# Reading a nanobody interface on a DUF4326 protein

The target is a DUF4326 domain-containing protein. Its binding site is a largely helical surface, bordered by loops, that mixes charged and hydrophobic side chains.

Target sequence: MFDDLPISVRKVHNGDLKQFNDASYWMVGNKAYIGRGSPLGNPYSSKPSKYAVTYVDTSEEAVERFRSDLYGRRLSPEAYEAMGELILHSKNNPLDLLCYCHDPNKCHGSVIREFIQTKGGKR

The binder is a nanobody of 122 residues, which starts as: DVQLVESGGGLVQAGGSLRLSCAASGFTFSRFVMYWGRQAPGKGREWVSGISSGGSVTAYASSVKGRFTISRDNAKNTLYLQMNNLKPEDTALYYCARYNHFPYSTGDFAYWGQGTQVTVSS

A model of the two together, with the target as the first chain:
């Protein structure tokens, strides 16, 4: 049985990342940093980035390529290990997905939320 | 090659206890979320419990919460399920699984063992 607890996608704010610097790499409590530098960072960028590996023309394309790679199992092994941890956490706890995107509802975090809620494995 | 081998099942009276073990090999056990599932006769497979890669986060199906305890020993590559206050409806083939969500396998475990039978008599 799958618990129906809330999963938010939120813009990361001042101080959020400091707690992740002193805790396990990307999760503390009910918060998970999913931006670049974390296992679930989007490998596509429409802007110059010290983390990005693939340049694309628009932020919309970056998100859609992330979606394609996630569902097609083309992200890194570390991404899928992290995804398993998020899915387990979400079964009994709320979850806040944090990223730098301007609109949290239009970033790769919304794709991750969708994946957990629909493809995250009831069994 | 990934291998998961369950043991510790058996026949037990209602109210009794059993401890299941799952020996893992062929992968870096400490990096993966692990699950127990079960399949009763004539039914589909059912998720029972899960545990985070480091062991600090656990989750349980409502039917077993409070009675079953999942644990792991990453140094021994072993997953455990302590089952207390067993009931006839707990009768099932119990299997451990490594989570592997390939894109169309919602709810499926990609790797599981052959299972160990638990039979609870009334």
């Amino acid at each position: 049985m799958f618990d129906d607890l809330p999963i938010s996608v939120r813009k990361v704010h001042n101080g959020d990342l400091k707690q992740f610097n002193d805790a396990s790499y990307w999760m503390v409590g009910n918060k998970a940093y999913i931006g670049r530098g974390s296992p679930l960072g989007n490998p596509y960028s429409s802007k110059p980035s010290k983390y990005a590996v693939t340049y694309v023309d628009t932020s919309e394309e970056a998100v859609e390529r992330f979606r394609s790679d996630l569902y097609g199992r083309r992200l890194s092994p570390e991404a899928y290990e992290a995804m398993g941890e998020l899915i387990l956490h979400s079964k009994n706890n709320p979850l806040d997905l944090l990223c730098y995107c301007h609109d949290p509802n239009k970033c790769h975090g919304s794709v991750i939320r969708e994946f957990i809620q629909t493809k995250g494995g009831k069994r | 090659d990934v291998q998961l081998v369950e043991s510790g099942g058996g026949l037990v009276q209602a109210g009794g206890s059993l401890r299941l073990s799952c020996a893992a090999s062929g992968f870096t056990f400490s990096r993966f979320v692990m699950y127990w599932g079960r399949q009763a006769p004539g039914k589909g497979r059912e998720w029972v419990s899960g545990i985070s890669s480091g062991g600090s986060v656990t989750a349980y199906a409502s039917s077993v919460k409070g009675r079953f305890t999942i644990s792991r020993d990453n140094a021994k590559n072993t997953l455990y399920l302590q089952m207390n206050n067993l009931k006839p409806e707990d009768t099932a083939l119990y299997y451990c699984a490594r989570y592997n969500h390939f894109p169309y396998s919602t709810g499926d475990f990609a790797y599981w063992g052959q299972g160990t039978q638990v039979t609870v008599s009334s």

All structures and binding changes here are computational predictions, not observations. Residues are numbered sequentially along each chain, without an antibody numbering scheme.

In the starting model, the nanobody's CDR1 loop uses Arg31 to form salt bridges with target Glu78 and Glu81, while Val33 rests on target Gly84, Glu85 and Leu88. In CDR2, Ser53 hydrogen-bonds to target Glu85 and Val57 leans on target Leu88. In CDR3, Tyr99 meets target Gly84 and Ile87, while Phe102 and Pro103 lie against target Arg73. Framework Trp47 touches target Lys91 and Arg123.

Every mutation is in the nanobody, and each variant is built from and compared with the best design so far.

## His101 to Phe and Phe102 to Pro

Is binding tighter or looser after His101 to Phe and Phe102 to Pro? Neither, really, the model predicts, so the starting design stays.

His101 only grazes target Arg73, whereas Phe101 hydrogen-bonds to it through the backbone and rests against target Ile87. Pro102 keeps its predecessor's contact with Arg73. The framework also gains contacts with target Phe2 and Asn92, so extra contacts need not mean a better design.

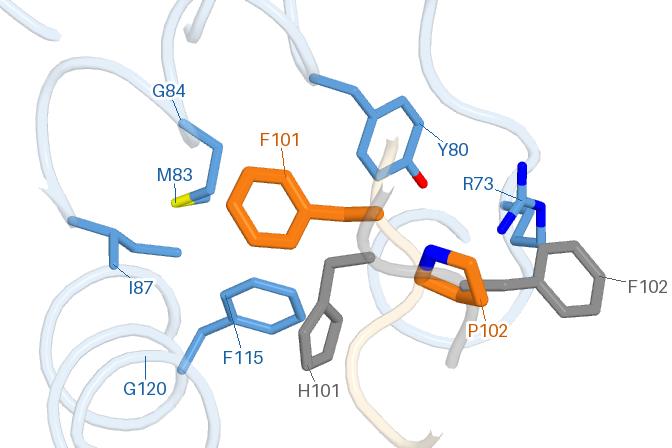
His101 to Phe and Phe102 to Pro, with old side chains in gray, new ones in orange and target residues, including Arg73 and Ile87, in blue. Throughout, dashed lines are the polar contacts of just the one model drawn; the discussion ignores those that don't recur across predictions.

## Phe32 to Tyr and Tyr99 to Leu

Can we order Phe32 to Tyr with Tyr99 to Leu without worrying about losing binding? No, predicted binding drops sharply.

Phe32 in CDR1 only brushes target Glu81, while Tyr99 covers target Gly84 and Ile87. The variant cannot be placed reliably on the target. Leucine may be too short to replace the aromatic ring, but this pair alone cannot assign blame.

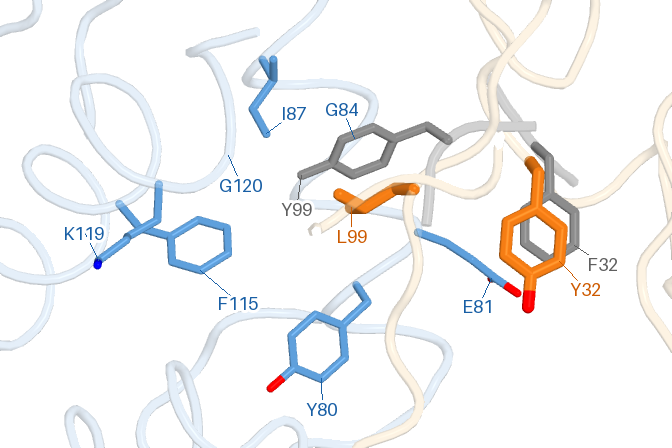
Tyr99 to Leu and Phe32 to Tyr, with target Glu81, Gly84 and Ile87.

## Arg31 to His and Gly107 to Lys

Up, down or flat: where does binding go with Arg31 to His and Gly107 to Lys? Down, in the prediction.

Histidine is shorter than arginine and mostly uncharged, so it probably gives up the salt bridges to target Glu78 and Glu81. Gly107 in CDR3 has no lasting contact to lose, though lysine could still matter there. The modelled complex is too uncertain to check either idea.

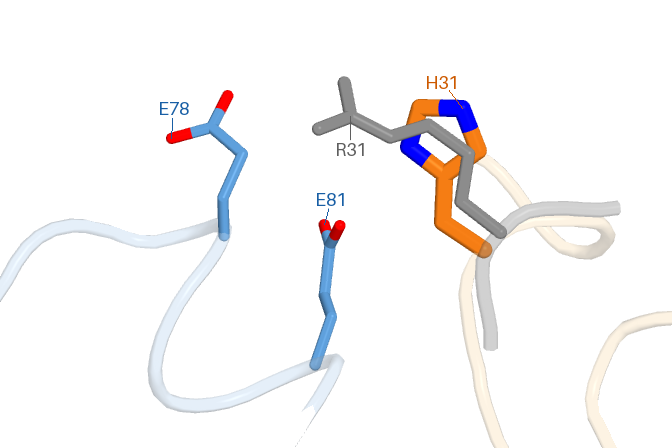
Arg31 to His beside target Glu78 and Glu81.

## Gly50 to Asn and Gly107 to Asp

If we introduce Gly50 to Asn and Gly107 to Asp, should the binder improve? No, expect a steep decline.

Gly50 in CDR2 lies just within reach of target Leu88, while Gly107 makes no stable contact. No dependable binding arrangement emerges. A side chain at position 50 may crowd the target helix, although replacing either glycine could also reshape its loop.

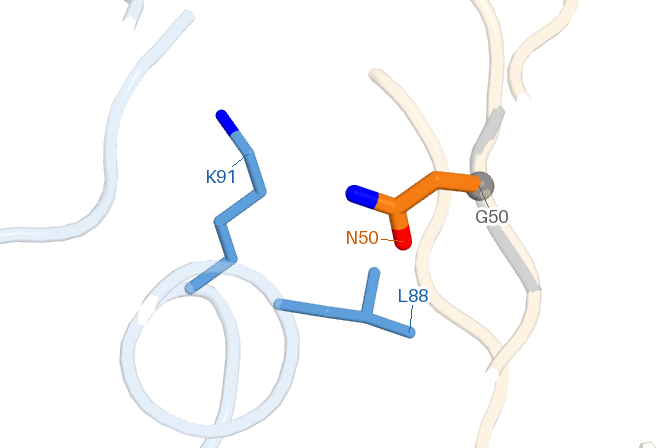
Gly50 to Asn, laid onto the earlier design's pose, with target Leu88 and Lys91.

## Gly107 to Val and Phe109 to Trp

Do Gly107 to Val and Phe109 to Trp make a gain-of-binding variant? No, predicted binding is about the same, and neither mutation is kept.

These CDR3 positions have no consistent contact with the target before or after. The extra hydrophobic bulk apparently finds nothing to cover and nothing to obstruct.

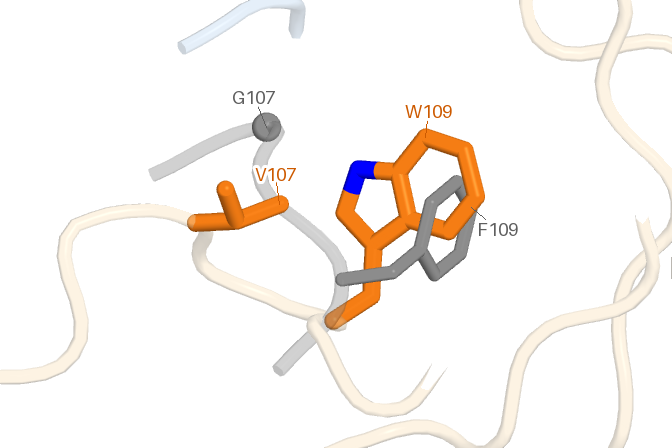
Gly107 to Val and Phe109 to Trp, with the old binder laid onto the new pose and no target residue close enough to draw.

## Ser52 to Arg and Thr106 to His

Tighter or looser after Ser52 to Arg and Thr106 to His? Much looser, according to the model.

Ser52 in CDR2 skims target Glu85 and Leu88, while Thr106 in CDR3 has no regular partner. Arginine near a glutamate sounds attractive, but there may be no room for it. With no trustworthy structure for the variant, crowding remains an inference.

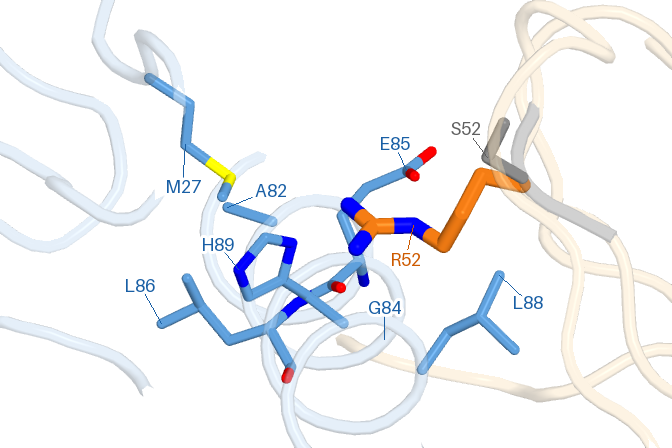
Ser52 to Arg, laid onto the earlier design's pose, with target Glu85, Leu88 and His89.

## Arg31 to Tyr and Gly107 to Trp

Can we make Arg31 to Tyr and Gly107 to Trp without risking binding? No, a large loss is predicted.

Tyrosine cannot supply the positive charge that Arg31 offers target Glu78 and Glu81, and tryptophan adds bulk where glycine has no steady partner. Either could contribute, and the model settles on no clear complex.

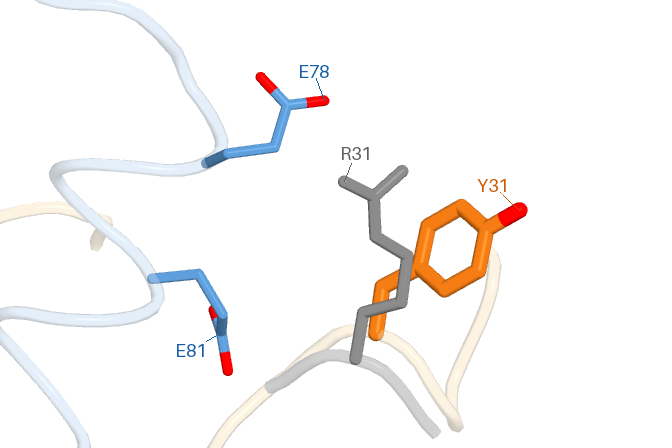
Arg31 to Tyr beside target Glu78 and Glu81.

## Val33 to Tyr and Ala59 to Thr

Does binding go up, go down or stay flat with Val33 to Tyr and Ala59 to Thr? Computed binding goes far down.

Val33 fits against target Gly84, Glu85 and Leu88, and Ala59 in CDR2 lightly meets target Leu88, Lys91 and Asn92. Both replacements are larger and may hold the nanobody off the helix, though their own contacts cannot be reliably modelled.

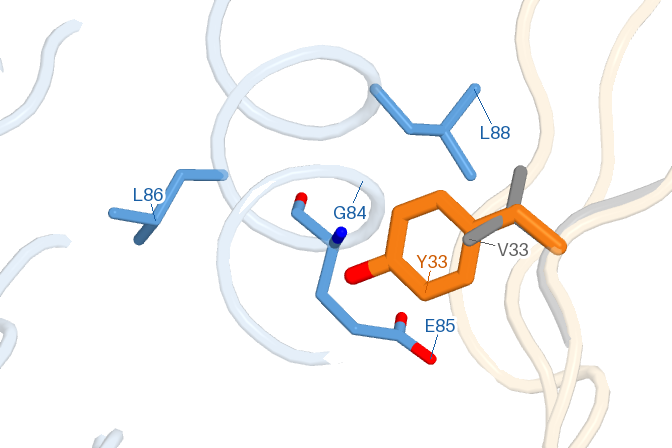
Val33 to Tyr, laid onto the earlier design's pose, with target Gly84, Glu85 and Leu88.

## Arg31 to Lys and Ser53 to Gly

Should we expect Arg31 to Lys and Ser53 to Gly to improve the binder? No, expect a decline.

Lysine keeps the charge facing target Glu78 and Glu81 but has less reach than arginine. Glycine removes the hydroxyl with which Ser53 bonds to target Glu85. The variant's placement is uncertain, and either loss could account for the result.

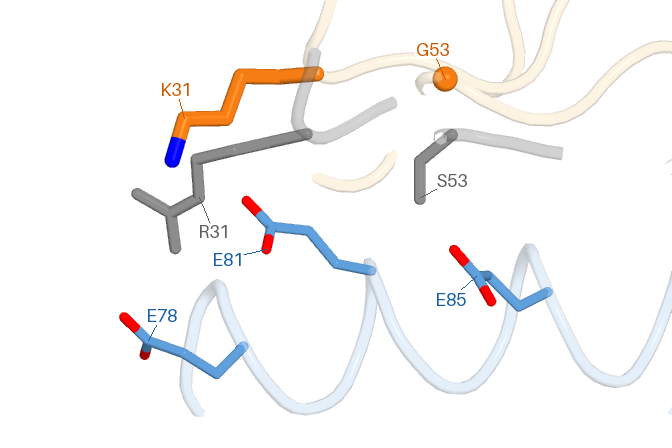
Arg31 to Lys and Ser53 to Gly, with target Glu78, Glu81 and Glu85.

## Phe32 to Tyr and Phe102 to Leu

Should Phe32 to Tyr with Phe102 to Leu count as a gain of binding? No, the predicted effect is neutral, and the starting design remains the best so far.

Tyr32 still brushes target Glu81, and Leu102 still lies against target Arg73. Elsewhere, nanobody His101 settles against that arginine and the Tyr60 backbone bonds to target Asn92. Because Tyr32 is tolerated here, Tyr99 to Leu becomes the likelier cause of the loss when those two are paired.

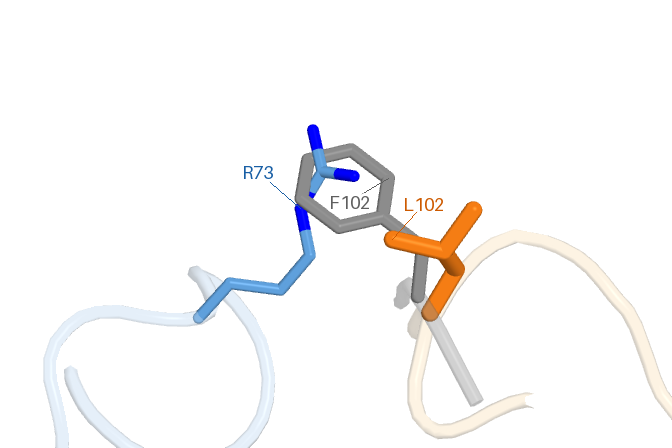
Phe102 to Leu beside target Arg73.

## Val57 to Arg and His101 to Leu

Is binding tighter or looser after Val57 to Arg and His101 to Leu? Tighter, the model predicts, and both mutations are carried forward.

Where Val57 leans on target Leu88, the longer Arg57 lies along target Met27 and hydrogen-bonds to target His89 and the backbone of target Gly29. Leu101 trades histidine's faint touch on target Arg73 for hydrophobic contact with target Tyr80 and Met83.

The nanobody also shifts: its Tyr60 backbone bonds to target Asn92, and its Tyr99 leaves target Gly84. Both new side chains seem to suit their surroundings, and neither can take sole credit.

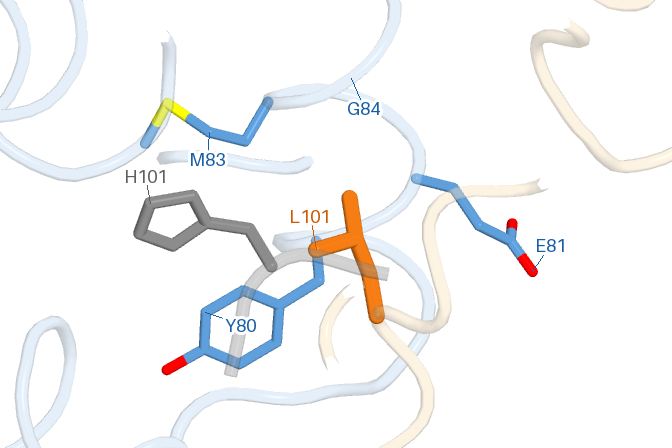
His101 to Leu, with the old binder laid onto the new pose, beside target Tyr80 and Met83.

## Arg31 to Lys and Tyr99 to Thr

Can we order Arg31 to Lys with Tyr99 to Thr and count on keeping binding? No, binding is predicted to drop.

Lys31 still touches target Glu81 but lacks arginine's salt bridge to it, and the small Thr99 loses tyrosine's contact with target Ile87. Both variants containing Lys31 decline, which suggests that charge alone is insufficient there, although each carries a second mutation.

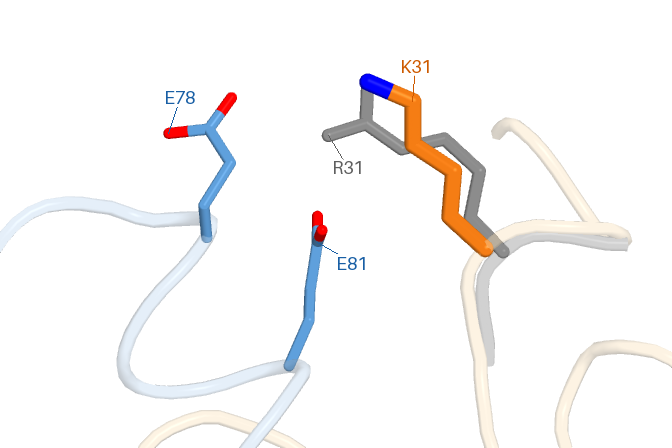
Arg31 to Lys beside target Glu78 and Glu81.

## Arg57 to His and Phe109 to Asn

Up, down or flat: how does binding respond to Arg57 to His and Phe109 to Asn? Far down, in the prediction.

Histidine probably cannot span target Met27, Gly29 and His89 as arginine does. Phe109 rests against target Arg73 in the best design so far, so losing that ring may cost something too. The variant yields no credible complex to separate these effects.

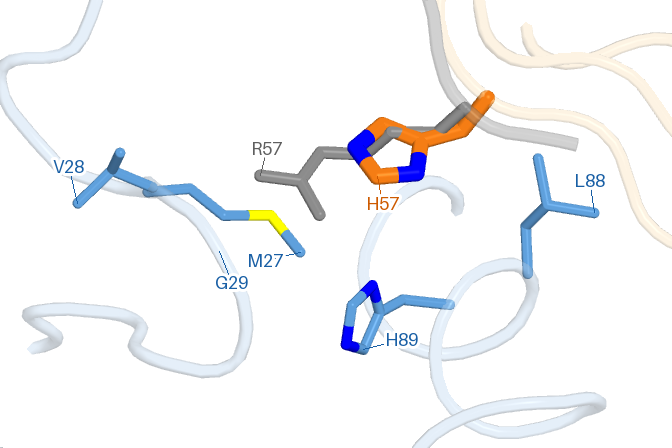
Arg57 to His, with target Met27, Gly29 and His89.

## Tyr104 to Asp and Gly107 to Asp

If we introduce Tyr104 to Asp and Gly107 to Asp, should the binder improve? Yes, a large improvement is expected, and this becomes the best design so far.

Neither CDR3 position holds a lasting target contact before or after. Nanobody Leu101 now also reaches target Phe115, but the contacts hardly explain so large a gain. The aspartates might favor a useful loop shape or complement the target's basic residues from a distance.

Asp107 also appears in the earlier loss with Gly50 to Asn, which now casts suspicion on Asn50, although the backgrounds differ.

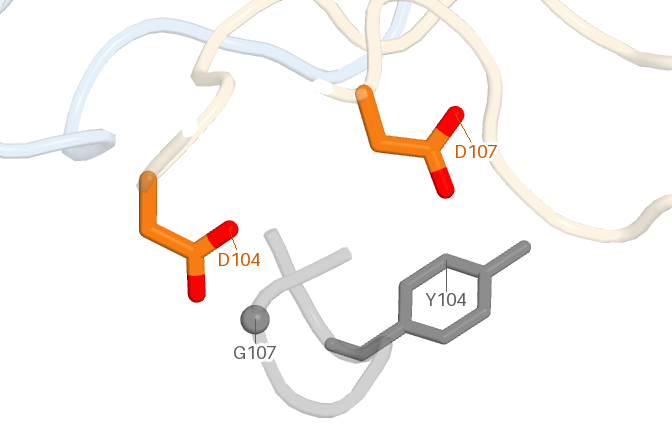
Tyr104 to Asp and Gly107 to Asp, with the old binder laid onto the new pose and no target residue near enough to draw.

## Leu101 to Ile and Asp104 to Tyr

Do Leu101 to Ile and Asp104 to Tyr make a gain-of-binding variant? No, it loses predicted binding.

Ile101 keeps target Tyr80 and Met83 but exchanges target Phe115 for Ile87. The restored Tyr104 touches target Lys119, yet the design still declines. Leucine's shape, aspartate's charge or both may be worth more than that added contact.

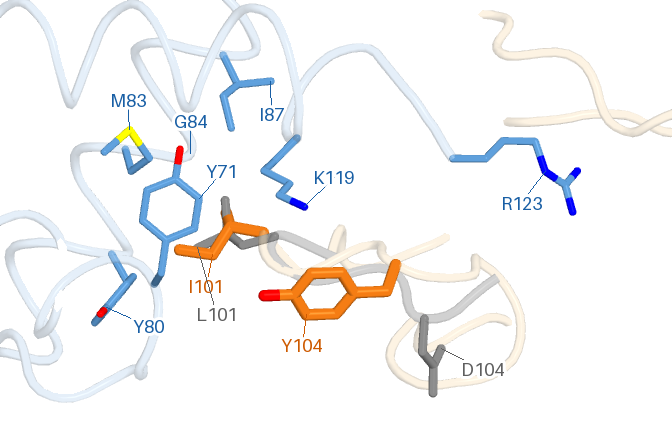
Leu101 to Ile and Asp104 to Tyr, with target Tyr80, Met83, Ile87 and Lys119.

## Tyr99 to Arg and Asp108 to Glu

Tighter or looser after Tyr99 to Arg and Asp108 to Glu? Much looser, by the model's estimate.

Arginine puts a charge where tyrosine covers the hydrophobic target Ile87, a plausible mismatch. Asp108 in CDR3 has no persistent target contact, but lengthening it could disturb the loop. No reliable complex is available to confirm either reading.

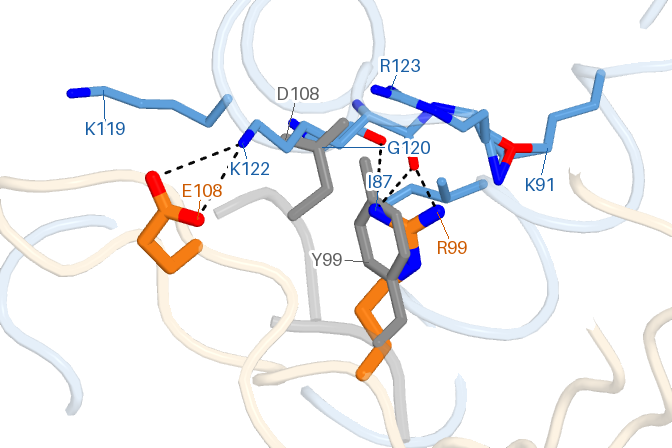
Tyr99 to Arg and Asp108 to Glu, with target Ile87, Lys91, Lys119 and Lys122.

## Ala59 to Trp and Phe102 to Ile

Can we order Ala59 to Trp with Phe102 to Ile without fear of losing binding? No, predicted binding falls steeply.

Ala59 sits close to target Leu88, Lys91 and Asn92, where tryptophan may not fit. Phe102 lies against target Arg73 and Tyr80, and isoleucine may cover them poorly. The earlier tolerance of Leu102 points toward Trp59, but the variant's placement is too doubtful to tell.

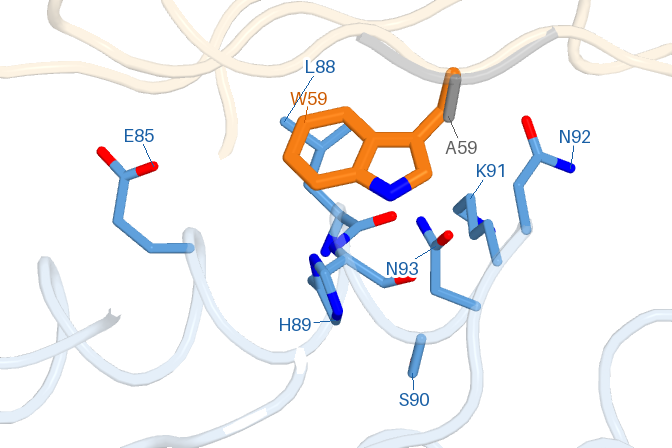
Ala59 to Trp, laid onto the earlier design's pose, with target Leu88, Lys91 and Asn92.

## What the target wants from a binder

The best design overall combines Val57 to Arg, His101 to Leu, Tyr104 to Asp and Gly107 to Asp. It is predicted to bind far better than the start, with a confidently modelled interface.

Its sequence is: DVQLVESGGGLVQAGGSLRLSCAASGFTFSRFVMYWGRQAPGKGREWVSGISSGGSRTAYASSVKGRFTISRDNAKNTLYLQMNNLKPEDTALYYCARYNLFPDSTDDFAYWGQGTQVTVSS

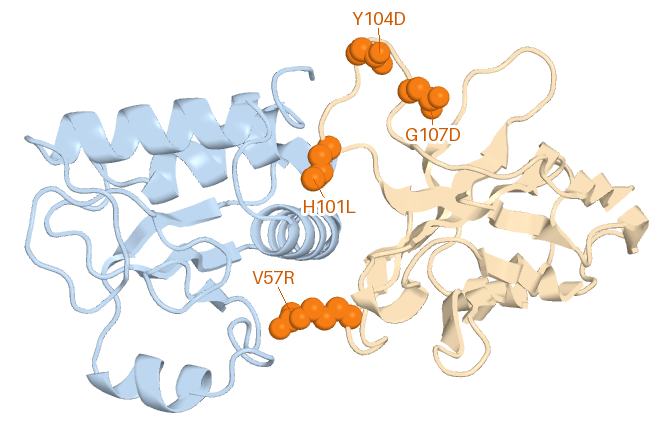
The whole final complex, with the target in pale blue, the nanobody in pale orange and side chains that differ from the start as orange spheres.

The predictions favor specific polar partners: arginine at nanobody position 31 for target Glu78 and Glu81, serine at 53 for target Glu85, and a long arginine at 57 reaching target Met27, Gly29 and His89. The nanobody's Tyr60 backbone adds a bond to target Asn92.

They also favor well-fitted hydrophobic side chains: compact Val33 against target Gly84 and Leu88, aromatic Tyr99 on target Ile87, and Leu101 among target Tyr80, Met83 and Phe115. Nanobody Tyr35 and Trp47 lie along target Lys91, while position 102, against target Arg73, seems more tolerant. Aspartates at CDR3 positions 104 and 107 are favored as a pair, despite making no steady contact.

The predictions argue against enlarging the small nanobody residues at 33, 50, 52 and 59, and against giving up Arg31, Arg57 or Tyr99. Because the mutations come in pairs, each single-position preference remains an inference.